# Designing a nanobody against a FABP family protein

The target is a FABP family protein from Actinomycetota.

Target sequence: MAFEKCSPELIMKRLEGVWHGQGGGSYPEIGEFDFLENIEFKRSPKGFMRYSQSTTSLQGSPMHQELGYMRVDEHSGSLELLIVQPTGIAEVLVGEVMRDGEDFRFELNSNAVATSPSAKEVTRTGRYYYLENGALSYQLHMEAVGEEYQLHLEASLVRSEGN

Starting nanobody, numbered sequentially along the chain: QVKLEESGGGLVQAGRSLRLSCAASEHFGYFSLSGWFRQAPGKERESVAVIYPSPSDTSYADSVKGRFTISRDNAKKTLYLQMNSLKPEDTAVYYCAAIEFWSRYADSWGQGTQVTVSS

Here is the predicted structure of the unmutated complex.
Amino acid sequence: MAFEKCSPELIMKRLEGVWHGQGGGSYPEIGEFDFLENIEFKRSPKGFMRYSQSTTSLQGSPMHQELGYMRVDEHSGSLELLIVQPTGIAEVLVGEVMRDGEDFRFELNSNAVATSPSAKEVTRTGRYYYLENGALSYQLHMEAVGEEYQLHLEASLVRSEGN
Amino acid sequence: QVKLEESGGGLVQAGRSLRLSCAASEHFGYFSLSGWFRQAPGKERESVAVIYPSPSDTSYADSVKGRFTISRDNAKKTLYLQMNSLKPEDTAVYYCAAIEFWSRYADSWGQGTQVTVSS
């Protein structure tokens, strides 16, 4: 069993739709925390895939959201994910899509991170996605000025029916 | 960076009330959560009350449920803790915090305000 590079269009088709699940992280002096997460990948009329994400507390209070676009670089065969966050951070993430049977993995690393003047300076991000056994899971890694690159958040989601 | 400053602490008799305030340089609704934490001498800091972006989404430590109420006023950039029926066990330094879970954004903590409850 081995993961091999595949066409990014395969994962674009597999991702389209709505995903729902639960995630969590750990934070100094607060401890561990949980959230509910919703991710939508929606094909635009022009063929780009729109990414939208939201999280809530377990009681449904809105906590976070992101917007972006996923696209394929036909020349390199790379998958790209461009994201903006309300925390004042923008990410340009790039990686290859790997496949082993029905399982996929795409580990996206920041090619660039931009921050607004009022945002904490984040220098590097990584978003590591795994599609296995019908579940989409991810780990988010982050490096900020004065902090090492490390795991920040993780979640596991399943496909929702309909829209 | 968000600056936080607590006020309203002091010496109070058991059974009485205090209201703590936390002035911020930014609206509290911008954070994943905000809240009040406390640390008694020789103990670890503990969560007292937290409020999420929706003002009705609150959580309290069991030891303060029914006695303490967290609230916020976004226009005044102020977080409140109404502390009723105070007990000697509530004696601690109380800290205000504003926290963003979804990034390594620097958390903001105040310097603390002392609450001392005499029997």
């Amino acid at each position: 069993m081995a993961f091999e590079k595949c066409s990014p269009e395969l994962i674009m088709k597999r991702l389209e739709g709505v995903w729902h699940g639960q995630g969590g992280g750990s934070y100094p002096e607060i401890g561990e925390f949980d959230f509910l997460e919703n991710i939508e990948f929606k094909r635009s009329p022009k063929g780009f895939m729109r990414y939208s994400q939201s999280t809530t507390s377990l009681q449904g209070s809105p906590m976070h959201q992101e917007l972006g676009y996923m696209r394929v670089d036909e020349h390199s065969g790379s998958l790209e994910l461009l994201i903006v966050q309300p925390t004042g951070i923008a990410e340009v993430l790039v990686g290859e899509v790997m496949r082993d049977g029905e399982d996929f993995r795409f580990e996206l690393n920041s090619n660039a991170v931009a921050t607004s003047p009022s945002a904490k300076e984040v220098t590097r991000t990584g978003r590591y996605y795994y599609l296995e056994n019908g579940a989409l899971s991810y780990q988010l890694h982050m490096e900020a000025v004065g902090e090492e690159y490390q795991l920040h958040l993780e979640a596991s989601l399943v496909r929702s029916e309909g829209n | 960076q968000v600056k936080l400053e607590e006020s309203g602490g002091g010496l109070v008799q058991a059974g009485r009330s205090l209201r703590l305030s936390c002035a911020a340089s930014e609206h509290f609704g911008y954070f994943s959560l905000s809240g009040w934490f406390r640390q008694a001498p020789g103990k670890e800091r503990e969560s007292v009350a937290v409020i999420y972006p929706s003002p009705s989404d609150t959580s309290y430590a069991d030891s303060v449920k029914g006695r303490f109420t967290i609230s916020r006023d976004n226009a005044k950039k102020t977080l409140y803790l109404q502390m009723n029926s105070l007990k000697p066990e509530d004696t601690a330094v109380y800290y205000c915090a504003a926290i963003e879970f979804w990034s390594r954004y620097a958390d903001s903590w105040g310097q603390g305000t002392q609450v001392t409850v005499s029997s």

Every structure and every binding outcome described here was computed, not measured.

## CDR3: positions 101 and 103

The first mutant carried F101V, in CDR3. In the starting design, F101 packed against Y27, F33 and M63 of the target, and its backbone hydrogen-bonded to target H152. Predicted affinity was about the same, so the starting design remained the best design so far. V101 kept the backbone bond to H152 but packed only on F33. Neighboring R104 picked up contacts with target Y27, which may have offset the smaller side chain.

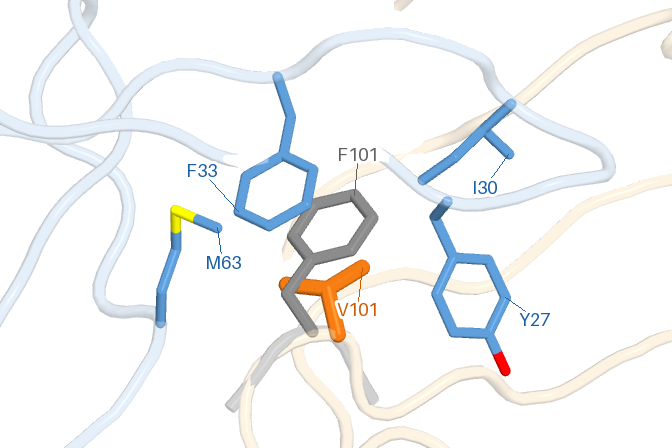
F101V, with the old side chain in gray, the new one in orange and target residues Y27, I30, F33 and M63 in blue. Throughout, dashed lines are the polar contacts of just the one model drawn; the text counts only contacts that most of the models share.

Next came S103I, two positions along the same loop. S103 made only glancing contact with target residues Y27, M142 and H152. This time predicted affinity increased, and I103 was carried forward in the best design so far. The isoleucine packed on target K120, and neighboring W102 gained a hydrogen bond to target E66. A likely reason is that a larger, greasier side chain buries more surface here than a small polar serine.

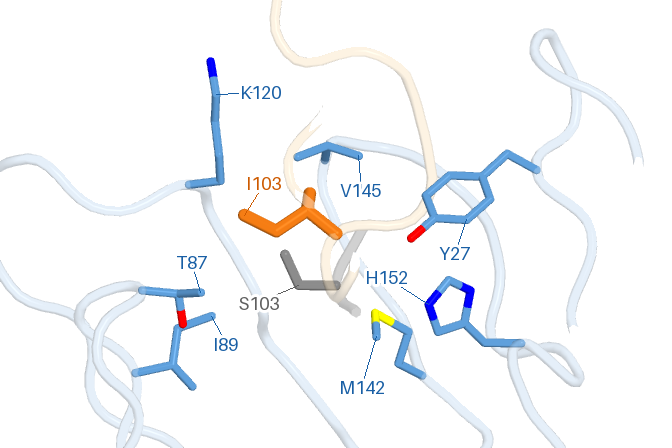
S103I, shown with target residues Y27, T87, I89, K120, M142, V145 and H152.

## CDR2: positions 54 and 57

The third mutant moved to CDR2 with S54P. The backbone of S54 hydrogen-bonded to target S61, a bond that proline, lacking a backbone N–H, cannot donate. Even so, there was essentially no change in predicted affinity, and the best design so far stayed as it was. P54 only grazed target S61 and P62, while binder residue P55 now packed on S61. That new contact may have made up for the lost bond.

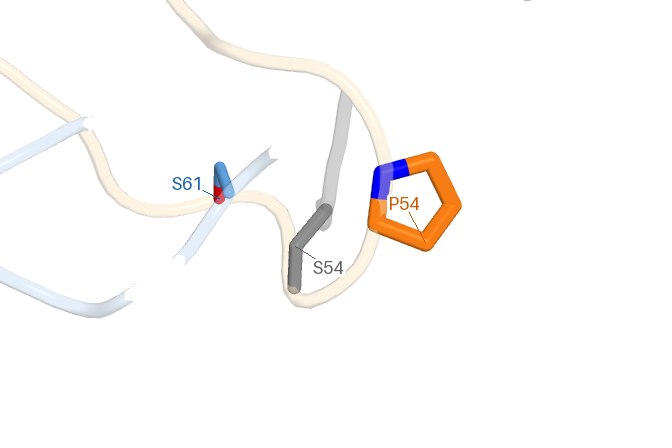
S54P, shown with target residue S61.

A double mutant then combined D57N in CDR2 with I103K in CDR3. D57 hydrogen-bonded to target S57 and S61 and packed on Q59 and S61; I103 packed on target K120. Predicted affinity decreased sharply, and both substitutions were dropped. The model gave no reliable binding arrangement, so there are no new contacts to read. One plausible problem is that K103 placed a positive charge near the positive K120, but the pair was tested together and D57N may share the blame.

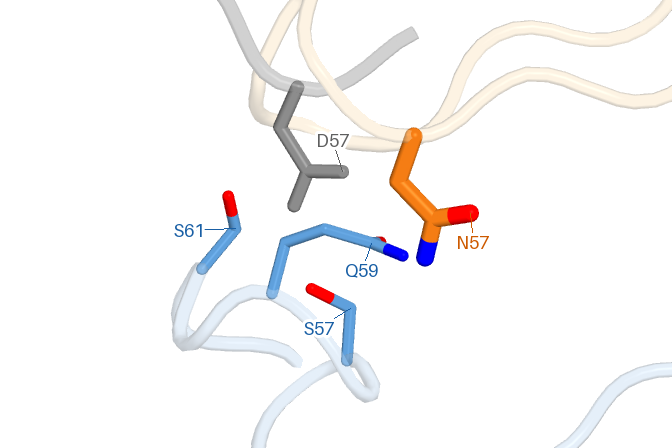
D57N, shown with target residues S57, Q59 and S61.

Another double mutant joined S54D to F101Y. S54 still offered its backbone bond to target S61. F101 now sat among target residues F33, F35, T55, M63, H64 and L153, with a backbone hydrogen bond to Y27. The result was a plain decrease in predicted affinity, and the best design so far was kept. Y101 held most of the packing and even added a hydrogen bond to T55, but D54 made only slight contact with S61, and the packing of binder S32 on M63 and P53 on P62 disappeared. Those losses may explain the drop, though the two substitutions cannot be separated.

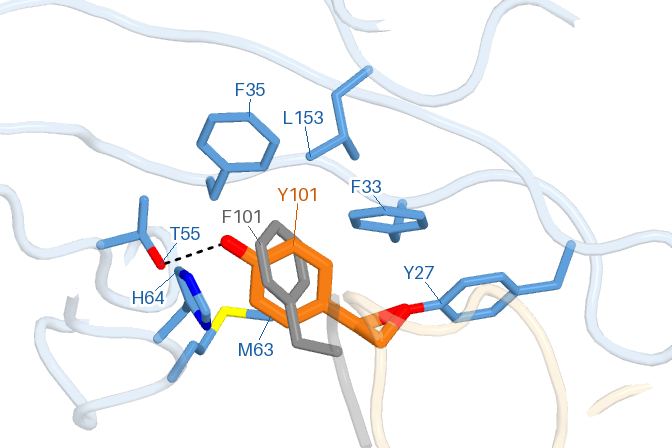
F101Y, shown with target residues Y27, F33, F35, T55, M63, H64 and L153.

## The CDR3 core: positions 102 and 104

R104I tested the arginine in CDR3 by itself. R104 hydrogen-bonded to target Q150 and packed on Q150 and H152. Without it, predicted affinity fell dramatically, and R104 was retained. No trustworthy pose emerged. Isoleucine's side chain cannot form hydrogen bonds, so the loss of the polar link to Q150 is a reasonable suspect.

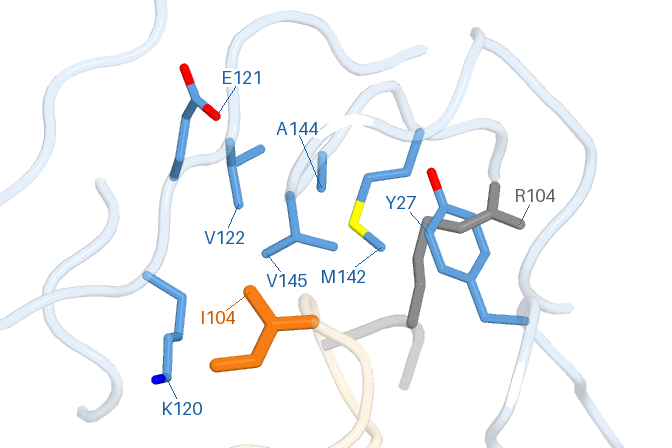
R104I, shown with target residues Y27, K120, E121, V122, M142, A144 and V145.

W102V changed the residue next door. W102 was a hub: it packed on target H64, Q85, I89, E91, V122, L140 and M142, its side chain hydrogen-bonded to E66, and its backbone hydrogen-bonded to H152. Again there was a large decrease in predicted affinity, and the tryptophan stayed. The model no longer settled on a dependable arrangement. Valine is much smaller and cannot form the side-chain bond to E66, which probably left much of this surface unfilled.

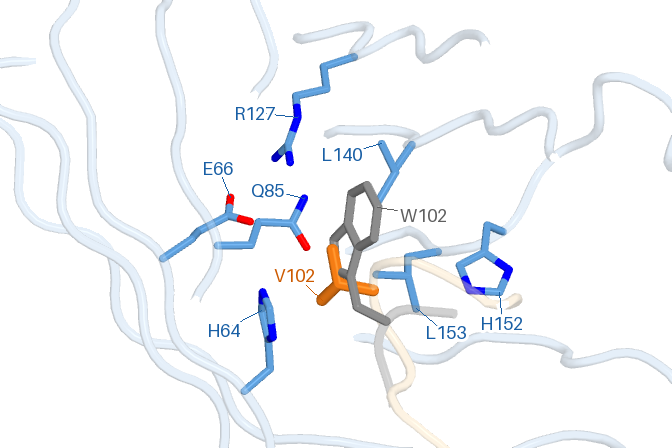
W102V, shown with target residues H64, E66, Q85, R127, L140, H152 and L153.

The following mutant paired Y52S in CDR2 with I103M in CDR3. Y52 packed on target S57, S61 and M63, and I103 on target K120. Predicted affinity decreased, and neither substitution was kept. The whole pose shifted: S52 made only slight contact with S61, while M103 turned up against V122 and M142. Losing the aromatic ring at position 52 may have hurt, since M103 still found hydrophobic partners, but the trial does not isolate either change.

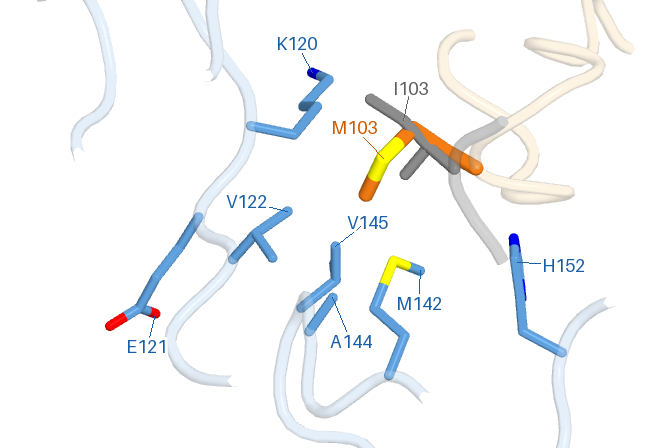
I103M, shown with target residues K120, E121, V122, M142, A144, V145 and H152.

W102S returned to the tryptophan, which still had the same broad set of target contacts, from H64 and Q85 across to L140 and M142, plus its bonds to E66 and H152. The drop in predicted affinity was again large, leaving the best design so far in place. No confident arrangement was found. Serine is polar, like part of tryptophan, but far too small to replace its packing, which fits the result for valine.

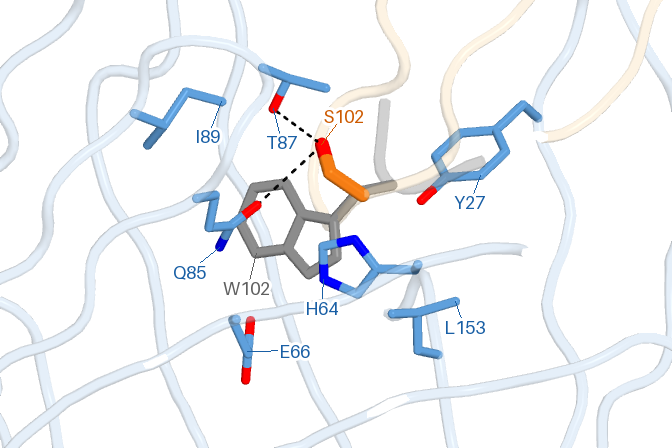
W102S, shown with target residues Y27, H64, E66, Q85, T87, I89 and L153.

A gentler-looking pair followed: W102Y, which keeps an aromatic ring, and R104H, which keeps a side chain able to hydrogen-bond. The old residues covered the H64-to-M142 surface and the Q150 and H152 region of the target. Predicted affinity was far lower, and both were rejected. With no reliable pose, the contacts cannot say why. Tyrosine is smaller than tryptophan and histidine shorter than arginine, so either could be at fault.

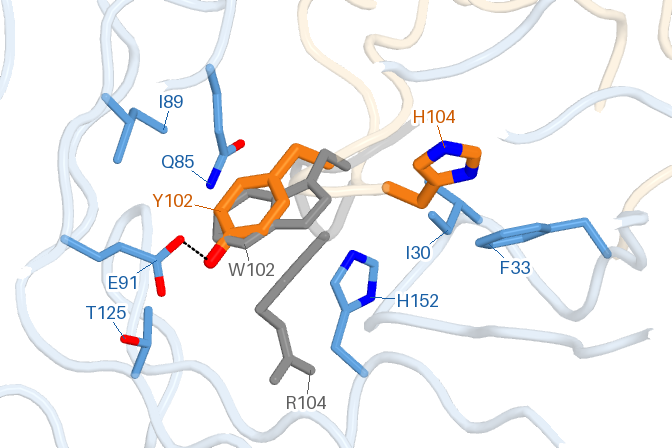
W102Y and R104H, shown with target residues I30, F33, Q85, I89, E91, T125 and H152.

Then D57T was combined with W102V. D57 bonded to target S57 and S61, and W102 kept its wide packing and its bond to E66. This mutant, too, showed a severe decrease in predicted affinity, and the best design so far did not change. The pose was again unreliable. Because W102V alone had already caused a large drop, this trial says little about threonine at position 57.

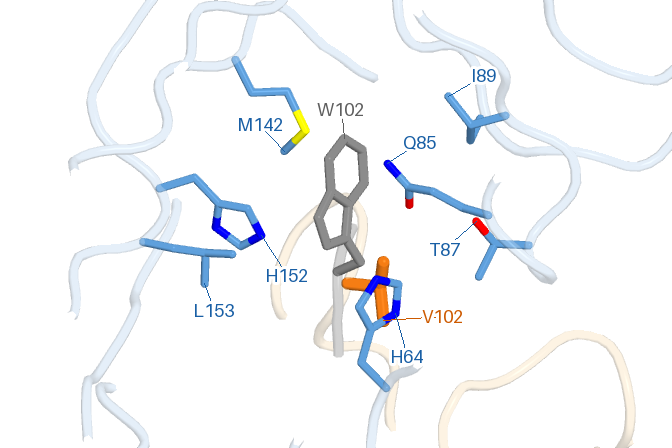
W102V, shown with target residues H64, Q85, T87, I89, M142, H152 and L153.

## The end of CDR3: position 107

D107V replaced an acidic residue near the end of CDR3. In the best design so far, D107 formed a salt bridge with target K120. Predicted affinity increased, and V107 was carried forward alongside I103. The valine packed on target Y27 instead, and W102 gained a hydrogen bond to H64 and packing on L153. Hydrophobic contact with Y27 may suit this spot, although the contacts do not fully explain why giving up a salt bridge should help.

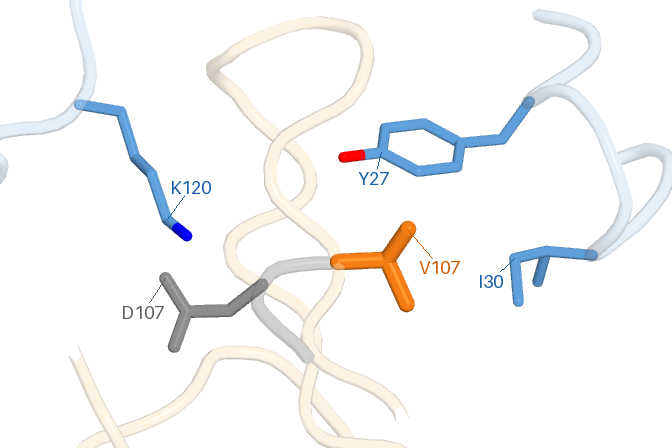
D107V, shown with target residues Y27, I30 and K120.

On that background, F101V was tried with R104P. F101 packed on target F33, F35, M63 and H64. R104 hydrogen-bonded through its side chain to the backbone of S26 and to Q150 and H152, and through its backbone to H152. Predicted affinity dropped steeply, and both substitutions were discarded. The model offered no dependable pose. Proline removes the arginine's charge and hydrogen-bonding side chain, a likely cause given the R104I result, but F101V may have contributed.

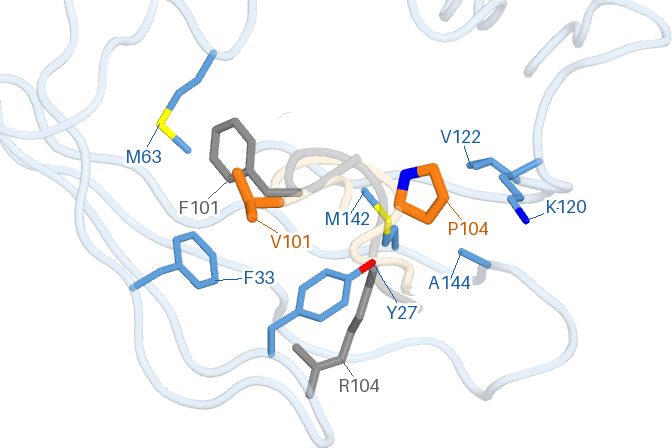
R104P and F101V, laid onto the earlier design's pose, with target residues Y27, F33, M63, K120, V122, M142 and A144.

## CDR1 and CDR2: positions 29 and 53

The next mutant combined G29L in CDR1 with P53T in CDR2. G29 had no steady contact with the target, while P53 packed on target P62. Predicted affinity rose, and L29 and T53 both joined the best design so far. L29 still made no steady contact. T53's side chain formed a hydrogen bond to the backbone of P62, which proline's side chain cannot do. That bond is the more visible explanation, but neither substitution was tested alone.

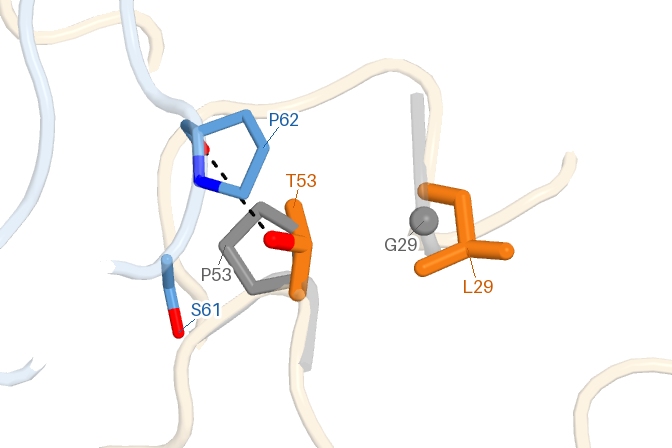
P53T and G29L, shown with target residues S61 and P62.

## CDR3 revisited: positions 101, 104 and 106

F101V was tested once more, now in the updated design, where F101 packed on target F33, F35, M63 and H64 and its backbone bonded to H152. Here predicted affinity decreased, and the phenylalanine stayed. V101 kept the backbone bond but packed only on F33. The smaller side chain probably left part of the hydrophobic surface uncovered, a cost that had not shown in the starting design.

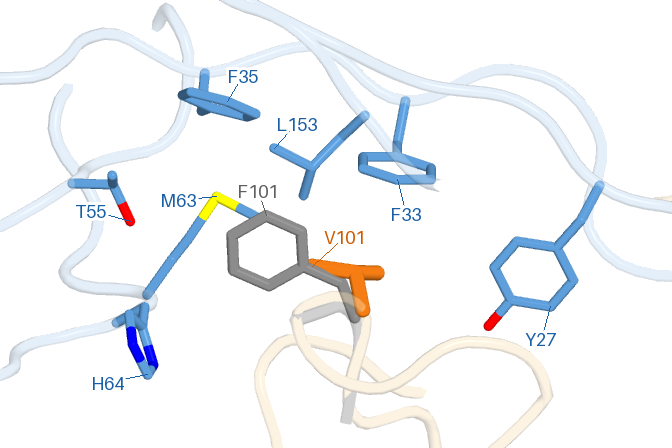
F101V, shown with target residues Y27, F33, F35, T55, M63, H64 and L153.

The last mutant joined R104P to A106G. R104 held hydrogen bonds to target Q150 and H152 and to the backbone of S26 and L151; A106 packed on target K120. Predicted affinity was greatly reduced, and neither change was kept. P104 packed on T87, K120 and V122 instead, and G106 only brushed K120. The loss of arginine's polar contacts is the likelier cause, though A106G was never tested alone.

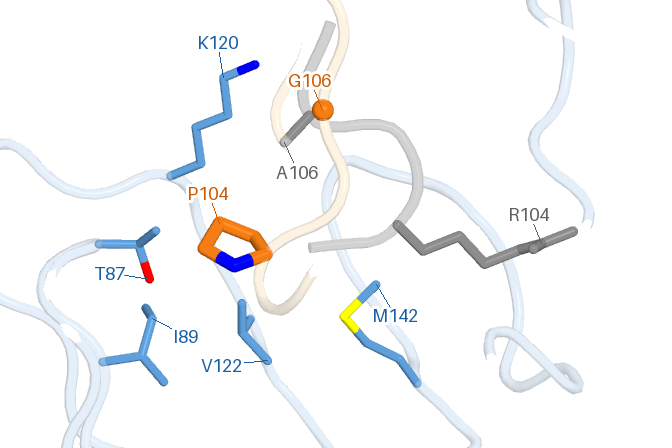
R104P and A106G, with the old binder laid onto the new pose and target residues T87, I89, K120, V122 and M142.

The overall best design therefore carries G29L, P53T, S103I and D107V, and its predicted affinity is far higher than the starting design's.

Final nanobody: QVKLEESGGGLVQAGRSLRLSCAASEHFLYFSLSGWFRQAPGKERESVAVIYTSPSDTSYADSVKGRFTISRDNAKKTLYLQMNSLKPEDTAVYYCAAIEFWIRYAVSWGQGTQVTVSS

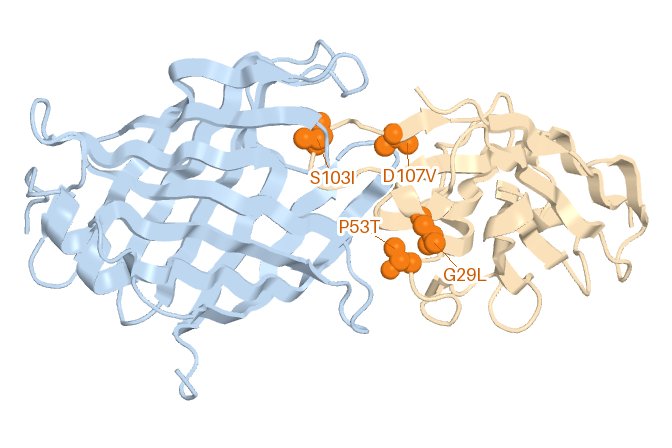
The whole final complex, with the target in pale blue, the nanobody in pale orange and the side chains that differ from the start as orange spheres.

## What this target wants from a binder

The predictions favor a CDR3 built around W102 and R104. Position 102 calls for a large aromatic side chain that can also hydrogen-bond, reaching target H64, E66, L140 and L153. Valine and serine each failed there alone; tyrosine failed only alongside R104H, so it remains less certain. Position 104 favors arginine, which links to S26, Q150, L151 and H152. Isoleucine failed there alone, and histidine and proline failed in combinations.

Around that core, the predictions favor hydrophobic side chains. Phenylalanine at 101 suits target F33, F35, M63 and H64, although valine cost nothing noticeable in the starting design. Isoleucine at 103 beat serine and lies near T87, V122 and M142 in the final model; lysine there looks risky beside K120, and methionine is unresolved, since both were tested in pairs. Valine at 107 beat aspartate and packs on Y27 and I30.

CDR2 appears to favor modest polar contacts with the target's S57-to-P62 loop. Threonine at 53 can bond to the backbone of P62, but its benefit came together with G29L. Keeping Y52 and D57 is the cautious choice, because their replacements were tried only in losing pairs. Position 54 looks more tolerant: proline changed little, while aspartate was tested only with F101Y.

The main things to avoid, on these predictions, are shrinking W102 and removing the arginine at 104.